# Mutating a minibinder against a bacterial AIG2 family protein

The target was an AIG2 family protein from bacteria.

Target sequence: MNKTDNEIYLRLFVYGTLKRGFWNHDRFCSRAVNIEPATTWGRLYHLPAGFPALEVPETCILAHGTADPIADARTQNSAELSGNAMAQPDGDWDLVHGELMTFANPAFDLPPIDRLEGFNPDGRSMYRRVLVTVSSENQIRPVWLYHYDLGHNGQRVASGQWNQA

Starting binder sequence: NGGFFWIKLNDGLTEKELKQILKNLRAHKAMLERMLAEADEDDEERIDQIEFHIEKTEEVIAVAIEKLRKKAQ

Modelled complex:
């Protein structure tokens, strides 16, 4: 397949307030052209301030987000996954349940979400955006998510499902 | 508005809800301050990240205090 066929679409895995039925969804995710249930490996925490944090295994990170959503969509599309890309990683990790959202115009759709999450690839960030493998509808795909590696003193959500509303 | 909990603070919150949010934010800051005290002094990137999160938490605390002051009038 020609790499340009999918360069404008970006996939985002969400596990917190951006999910359908949660308070950031309508404002930031209304332009998603597809939303489906999905899973990835990580440690999900509920933080005292009332929002979730997701730590992902370092070995599962395929790429780091940039200031250029189109370039990031291209990075997503060029990533090659091994047949065991969703194998359980070594260590104490949970299967995290969330939603895979597809955006057809990442140059427009992604920057407001980056700002909400405090992602700044050229400086200090609250959440950092990384590319990982996600399982959805019997497929494994490279998908962007926001991870937060200062959450380990929070309340671990071992079920992998953040339900705080 | 930065970070995803900033949007929640801008909704029409009651005085009781603001007080609870402020209590939660102070607990969150205390967690970060403990992490800073325990951090490896040589891990400069981690220390900077923790300090940044404390700074942002303090900014939200200040907004919550001002919103609470206005509601109490």
């Amino acid at each position: 397949m020609n790499k340009t066929d999918n360069e404008i679409y970006l996939r985002l895995f969400v596990y917190g307030t951006l999910k359908r039925g949660f308070w950031n969804h309508d404002r930031f995710c209304s332009r998603a052209v597809n939303i489906e249930p999905a899973t990835t490996w990580g440690r999900l925490y509920h933080l005292p301030a009332g929002f979730p944090a997701l730590e992902v295994p370092e070995t599962c990170i395929l790429a780091h987000g940039t200031a250029d959503p189109i370039a990031d969509a291209r990075t997503q599309n060029s990533a090659e996954l091994s047949g065991n890309a969703m194998a359980q990683p070594d260590g104490d990790w949970d299967l995290v349940h969330g939603e895979l959202m597809t955006f057809a115009n990442p140059a427009f759709d992604l920057p407001p979400i980056d700002r909400l999450e405090g992602f700044n690839p050229d400086g200090r960030s609250m959440y950092r955006r990384v590319l990982v493998t996600v399982s959805s509808e019997n497929q494994i795909r490279p998908v962007w998510l926001y991870h937060y590696d200062l959450g380990h003193n929070g309340q671990r959500v071992a079920s992998g499902q953040w339900n705080q509303a | 508005n930065g970070g995803f909990f900033w949007i929640k603070l801008n909704d029409g919150l009651t005085e009781k809800e603001l007080k609870q949010i402020l209590k939660n934010l102070r607990a969150h800051k205390a967690m970060l301050e403990r992490m800073l005290a325990e951090a490896d002094e040589d891990d400069e990137e981690r220390i900077d990240q923790i300090e940044f999160h404390i700074e942002k938490t303090e900014e939200v605390i200040a907004v919550a205090i001002e919103k609470l002051r206005k509601k109490a009038q």

All structures and binding outcomes described here were computed, and none was measured.

## 1. L25Y

With L25Y, in the binder's first helix, the modelled interface improved, and this design became the incumbent. Leucine had only grazed target A49, whereas tyrosine lay against both A49 and F51, so the longer aromatic side chain probably covered that patch better. The binder's N-terminal loop also gained backbone hydrogen bonds to target T17 and E117, although binder H28, Q49 and E55 lost polar contacts.

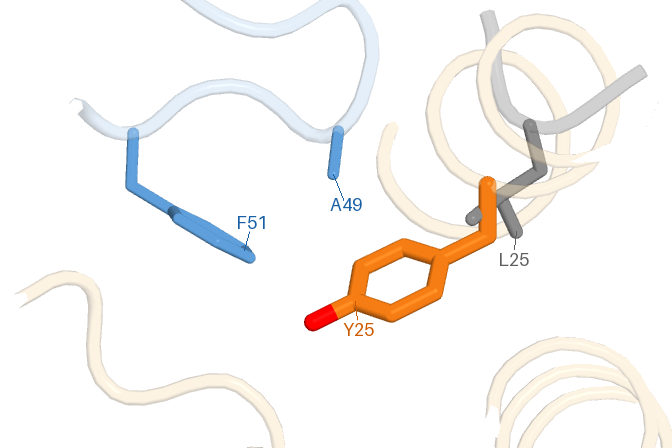
L25Y beside target A49 and F51, with the old side chain gray, the new one orange and target residues blue. The close-ups each come from a single predicted structure, whose polar contacts are dashed; the text counts only contacts that most of the models share.

## 2. L9E

L9E, in the N-terminal loop, scored level with the incumbent and was not kept. Glutamate preserved the backbone hydrogen bond to target R27 and added a salt bridge to it, but gave up leucine's contact with target F28. The exchange may simply have balanced out.

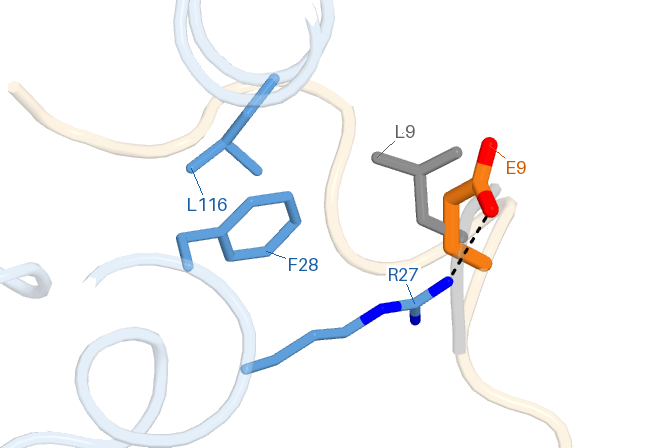
L9E with target R27, F28 and L116.

## 3. H28Q

H28Q, in the first helix, was predicted to boost binding and was carried forward. Histidine had touched target L47, P48 and A49 and hydrogen-bonded to Y148. Glutamine stayed against P48 and A49 and bonded to the A49 backbone instead. A flexible amide may suit that spot, but histidine had made the same bond in the starting design, so the bond is an incomplete explanation.

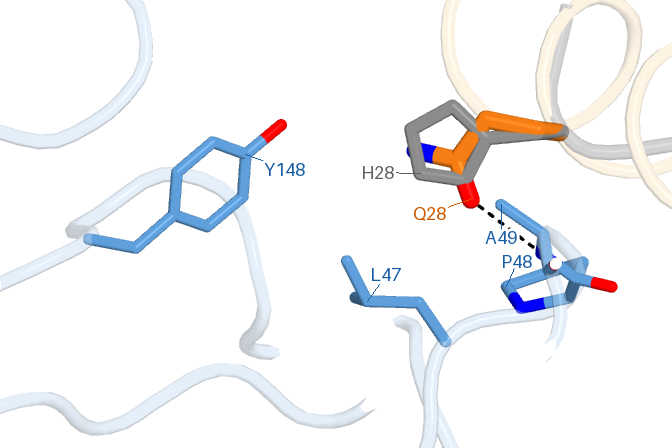
H28Q among target L47, P48, A49 and Y148.

## 4. I50V

Shortening the side chain with I50V, in the second helix, made no appreciable difference, and isoleucine stayed. Both residues rested against target L150, suggesting that the extra carbon contributed little.

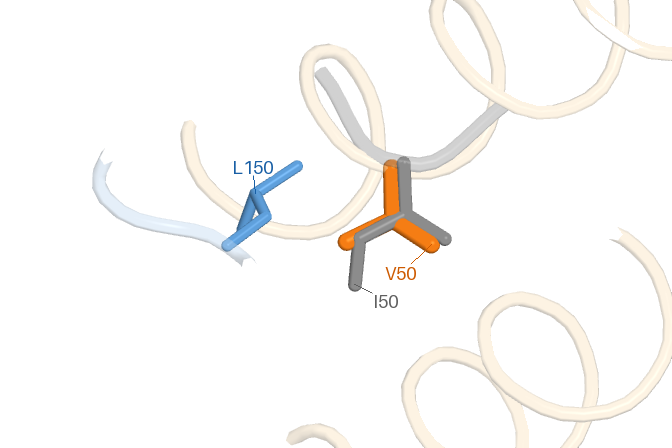
I50V next to target L150.

## 5. D48T

The second-helix mutation D48T scored on a par with the incumbent and was set aside. Aspartate's salt bridge to target R124 gave way to simple contact between threonine and the arginine. The charge pair was apparently dispensable.

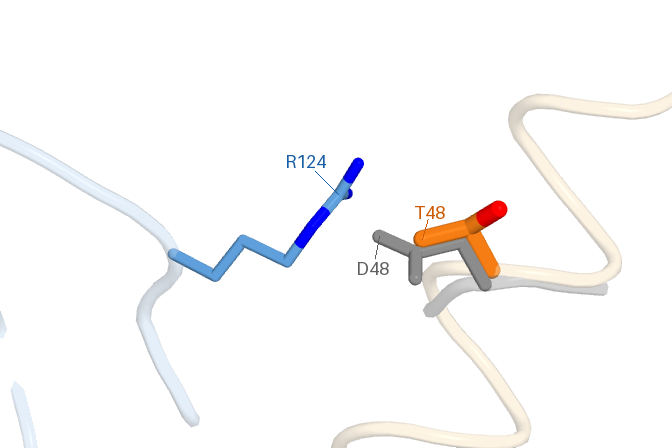
D48T next to target R124.

## 6. N1L

N1L, at the binder's N-terminus, was predicted to diminish binding and was rejected. Asparagine had nestled against target V14, Y15 and L18, its side chain hydrogen-bonding to the backbone of Y15 and G16 and its main chain to Y15 and T17. Leucine touched Y15, L18 and E117 but made none of these bonds, and binder G2 lost its bond to target Y127. Nonpolar contact seemed a poor substitute for pairing with this target loop.

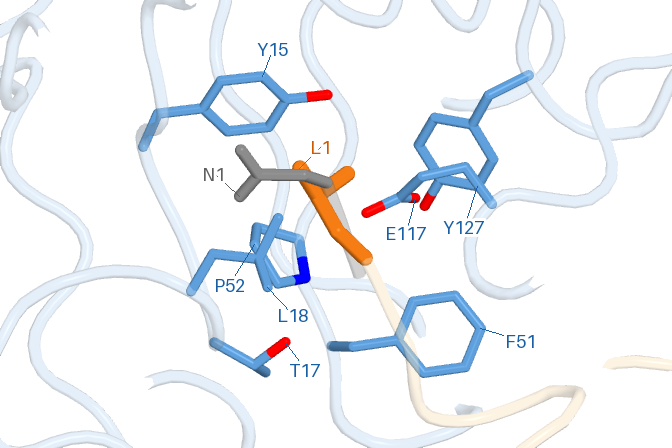
N1L with target Y15, T17, L18, F51, P52, E117 and Y127.

## 7. F5I

The modelled interface deteriorated with F5I, so phenylalanine was retained. It had lain against target G118 and M126 while making a main-chain hydrogen bond with L116. Isoleucine only brushed R115 and L116, and binder N1 lost its bonds to target Y15. A short, β-branched side chain may have been unable to sit here without disturbing the binder's loop.

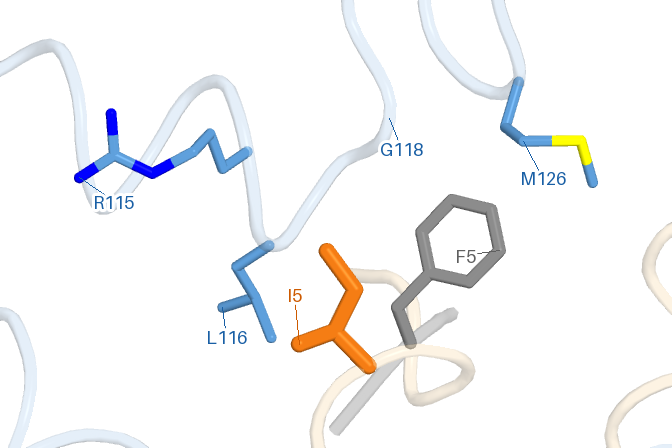
F5I with target R115, L116, G118 and M126.

## 8. W6Y, L9E and V60L

Together, W6Y, L9E and V60L scored above the incumbent, and all three were carried forward. In the binder's loop, tyrosine kept tryptophan's contact with target W23 and added target N24. Glutamate, like leucine, touched target F28 and bonded to R27 through its backbone, this time without a salt bridge. Position 60, in the second helix, had no consistent target contact before or after.

Binder F4 also gained target Y127 and Y148, and F5 gained L116, while Y25 lost A49. The loop may have seated better, but no single mutation can take the credit; L9E alone had been neutral earlier.

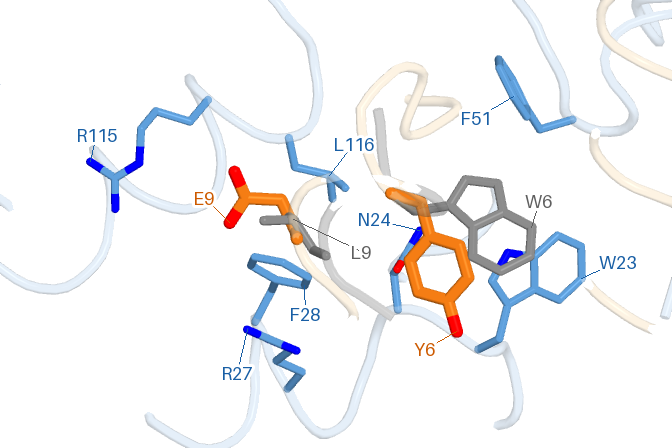
W6Y and L9E with target W23, N24, R27, F28, F51, R115 and L116.

## 9. F5Y

F5Y left predicted binding essentially unchanged and was not adopted. Tyrosine reproduced phenylalanine's contacts with target L116, G118 and M126, including the main-chain bond to L116. The site seemed to have room for a hydroxyl but no use for it.

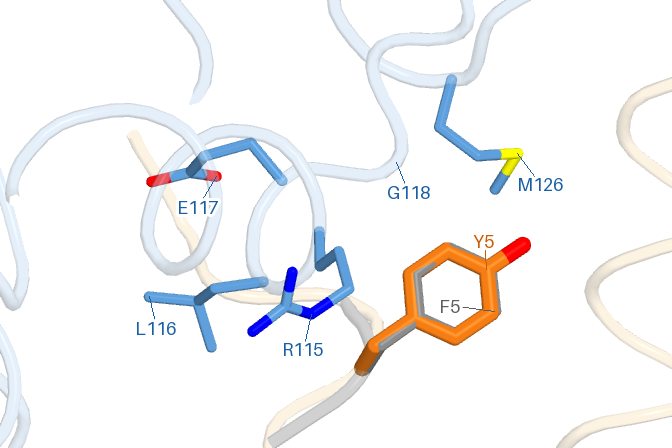
F5Y with target R115, L116, E117, G118 and M126.

## 10. N1H, D48E and F52M

The combination of N1H, D48E and F52M scored below the incumbent and was dropped. Histidine kept the bonds to the target's Y15 and G16 backbone and spread onto E117 and Y127. In the second helix, glutamate lost aspartate's marginal contact with target R124, while methionine touched R124 but, unlike phenylalanine, missed S125. Binder R46 also left target L150. Losses along that helix could have outweighed histidine's wider reach, though the mutations were not separated.

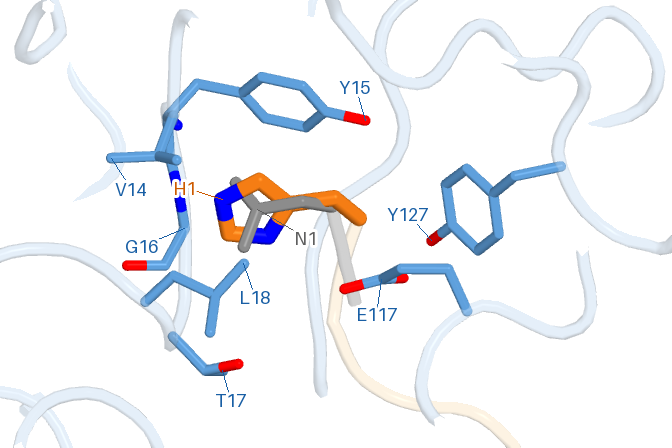
N1H with target V14, Y15, G16, T17, L18, E117 and Y127.

## 11. E9L, Q28H and M35Q

With E9L, Q28H and M35Q, the modelled interface deteriorated sharply, and the incumbent stood. Leucine lost glutamate's contacts with target R27 and F28. Histidine kept the bond to the target's A49 backbone and added L47. At position 35 in the first helix, methionine's nonpolar contact with target L150 and N153 gave way to glutamine hydrogen-bonding to N153 and the L150 backbone.

Binder G3 and F4 meanwhile lost backbone bonds to target E117 and L116. A loosened loop is a plausible cause, and Q28H undid an earlier gain, but the blame cannot be apportioned.

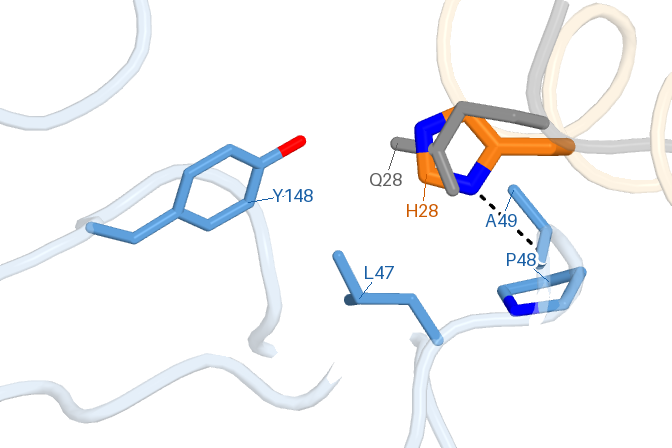
Q28H among target L47, P48, A49 and Y148.

## 12. F4L

F4L scored below the incumbent and was discarded. Phenylalanine had reached from the binder's loop to target L47, F51, M126, Y127 and Y148. Leucine kept the main-chain bond to L116 but no longer touched L47 or Y148, and binder G2, F5 and H53 each lost a contact. This largely aromatic pocket probably needed a ring to fill it.

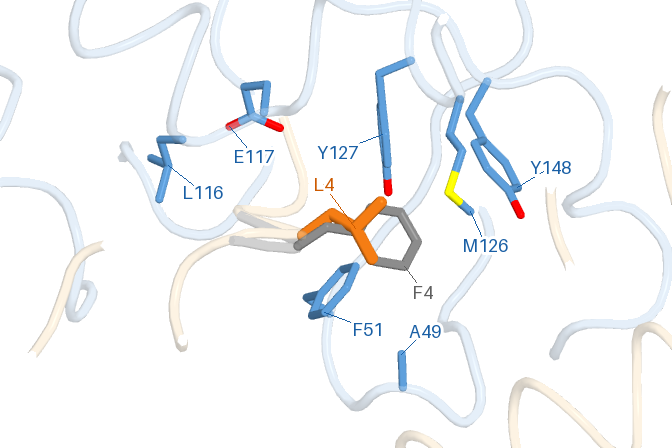
F4L with target A49, F51, L116, E117, M126, Y127 and Y148.

## 13. G2L

G2L was predicted to diminish binding greatly, and glycine stayed. Its backbone had hydrogen-bonded to target T17, E117 and Y127. Leucine kept T17, bonded to target N24 and touched W23 and F51, but the bonds to E117 and Y127 disappeared, along with those from the binder's N1 backbone to Y15 and from G3 to E117. Glycine's small size and conformational freedom probably allowed a close fit that leucine could not.

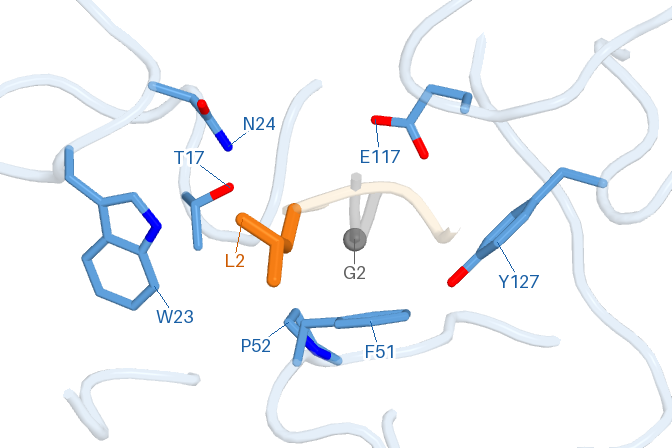
G2L with target T17, W23, N24, F51, P52, E117 and Y127.

## 14. F52N

Predicted binding fell with F52N, in the second helix, and it was rejected. Phenylalanine had covered target R124 and S125, while asparagine reached only R124. Methionine had shown the same loss in design 10, suggesting that a broad ring suits this target loop.

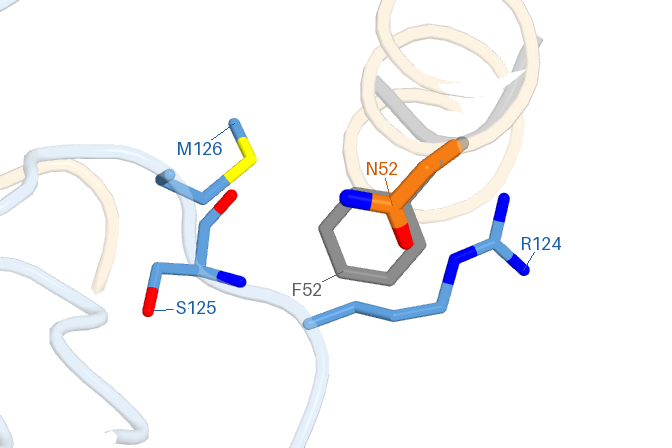
F52N beside target R124, S125 and M126.

## 15. N1E

N1E neither improved nor worsened the modelled interface, so asparagine remained. Glutamate still hydrogen-bonded to the backbone of target Y15 and G16, and added that of T17, but it lost Y146 and sat near the like-charged E117. Farther along the loop, binder E9 gained a salt bridge to target R115. The polar gains may have offset the repulsion.

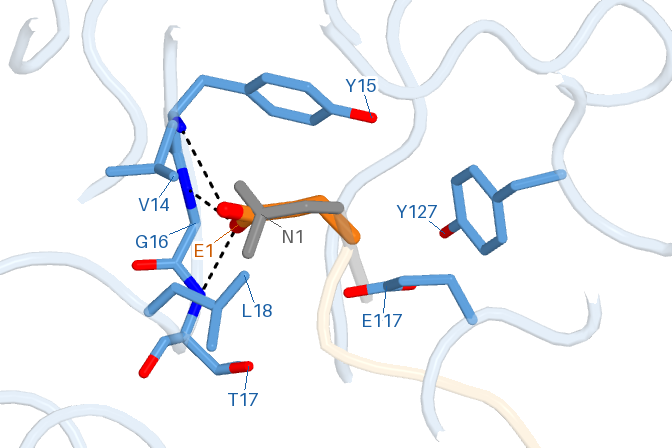
N1E with target V14, Y15, G16, T17, L18, E117 and Y127.

## 16. E9T

E9T scored about the same as the incumbent and was not taken up. Threonine kept both the backbone bond to target R27 and the contact with F28, so a negative charge appeared unnecessary here.

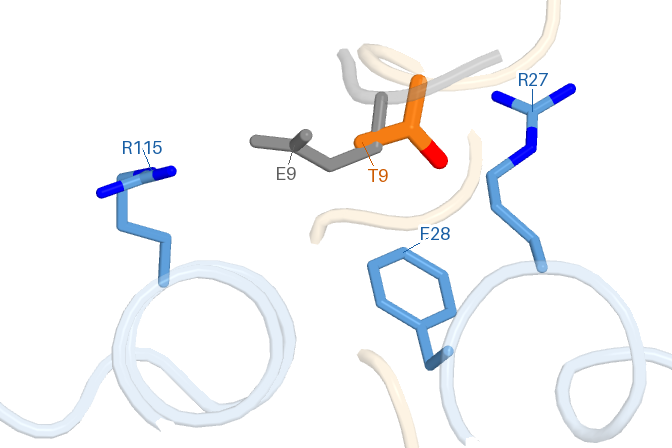
E9T with target R27, F28 and R115.

## 17. F4Y, F5M and Y6A

Combining F4Y, F5M and Y6A brought no net change in predicted binding, and the incumbent held. Tyrosine at position 4 retained the pocket contacts except target L47. Methionine kept target L116 and G118 but lost M126, and both positions preserved their main-chain bonds to L116. Alanine gave up target W23 and only skimmed N24 and L116. Rings at positions 5 and 6 therefore seemed optional, although compensation among the mutations was possible.

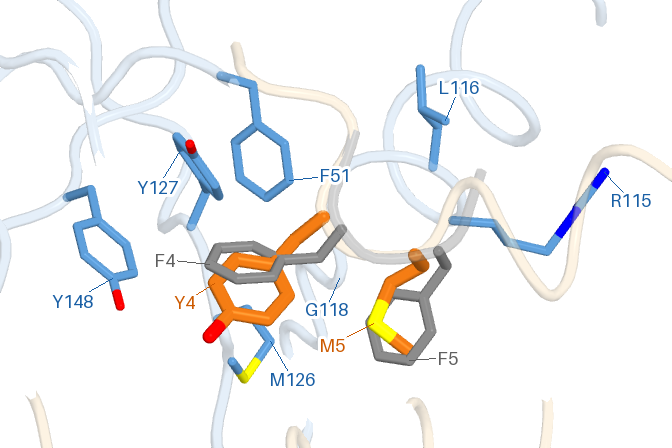
F4Y and F5M with target F51, R115, L116, G118, M126, Y127 and Y148.

## 18. F4L, Y6N and Q49H

The design carrying F4L, Y6N and Q49H scored below the incumbent and was not kept. Leucine made only glancing contact with target N24, F51 and L116. Asparagine left target W23 and N24 to touch L116 and bond to the R115 backbone. In the second helix, histidine preserved glutamine's bond to target D149 and contact with L150. Binder N1 and G2 lost their bonds to target T17, consistent with a shifted loop. F4L had been unfavorable alone and probably contributed.

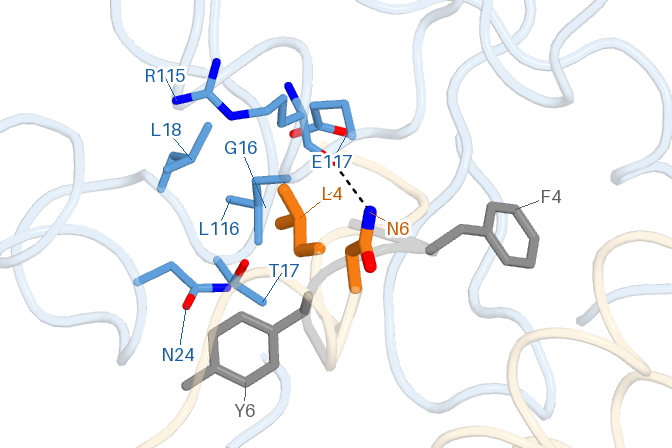
F4L and Y6N with target G16, T17, L18, N24, R115, L116 and E117, the old binder superposed on the new pose.

## 19. N1Q

N1Q scored level with the incumbent, which stayed in place. Glutamine kept the side-chain bonds to the backbone of target Y15 and G16 and gained a main-chain bond with P52. Binder G2, G3 and F4 lost bonds to target Y127, E117 and L116, respectively, though G2 gained one to target N24. As with glutamate, a longer polar residue seemed acceptable at the price of some rearrangement.

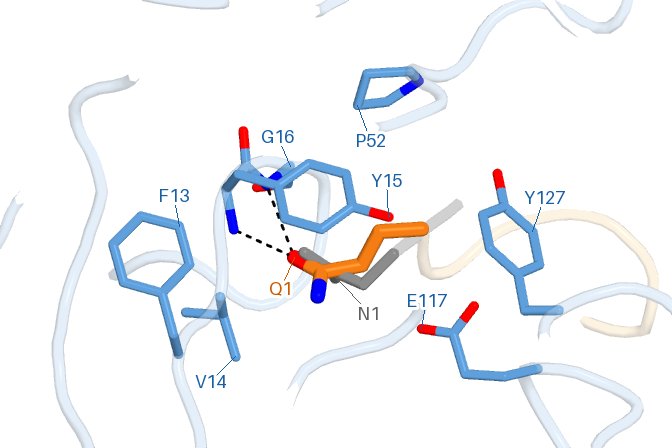
N1Q with target F13, V14, Y15, G16, P52, E117 and Y127.

## The final design

Design 8 was the best overall, carrying W6Y, L9E, L25Y, H28Q and V60L. It scored far above the starting binder, and its interface was predicted with confidence.

Final binder sequence: NGGFFYIKENDGLTEKELKQILKNYRAQKAMLERMLAEADEDDEERIDQIEFHIEKTEELIAVAIEKLRKKAQ

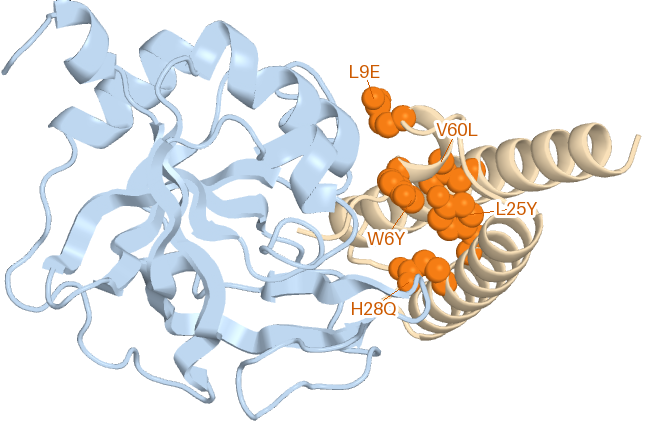
The final complex, with the target pale blue, the binder pale orange and side chains that differ from the start as orange spheres.

## What the predictions favor

The predictions favored a closely fitted N-terminal binder loop, hydrogen-bonded to target Y15–T17, L116, E117 and Y127. Position 1 suited a polar side chain able to pair with the target backbone (N, Q or E), and position 2 suited glycine. Position 4 favored an aromatic ring in the pocket around target F51, M126, Y127 and Y148. Position 5 accepted phenylalanine, tyrosine or, in one combination, methionine. Positions 6 and 9 appeared more permissive.

In the binder's first helix, glutamine was preferred to histidine at position 28, beside target P48 and A49. Tyrosine was preferred to leucine at 25, although it had no steady target contact in the final model. In the second helix, position 52 favored a ring over target R124 and S125. Binder M35, R46, Q49, I50 and H53 surrounded target L150, with H53 also bonding to S125 and Y148, but only position 50 among these was tested alone.

The mutations to avoid were leucine at positions 1, 2 or 4, isoleucine at 5 and asparagine at 52. Salt bridges to target R27 or R124 offered no clear predicted benefit, and new nonpolar contacts did not make up for losing the loop's hydrogen bonds.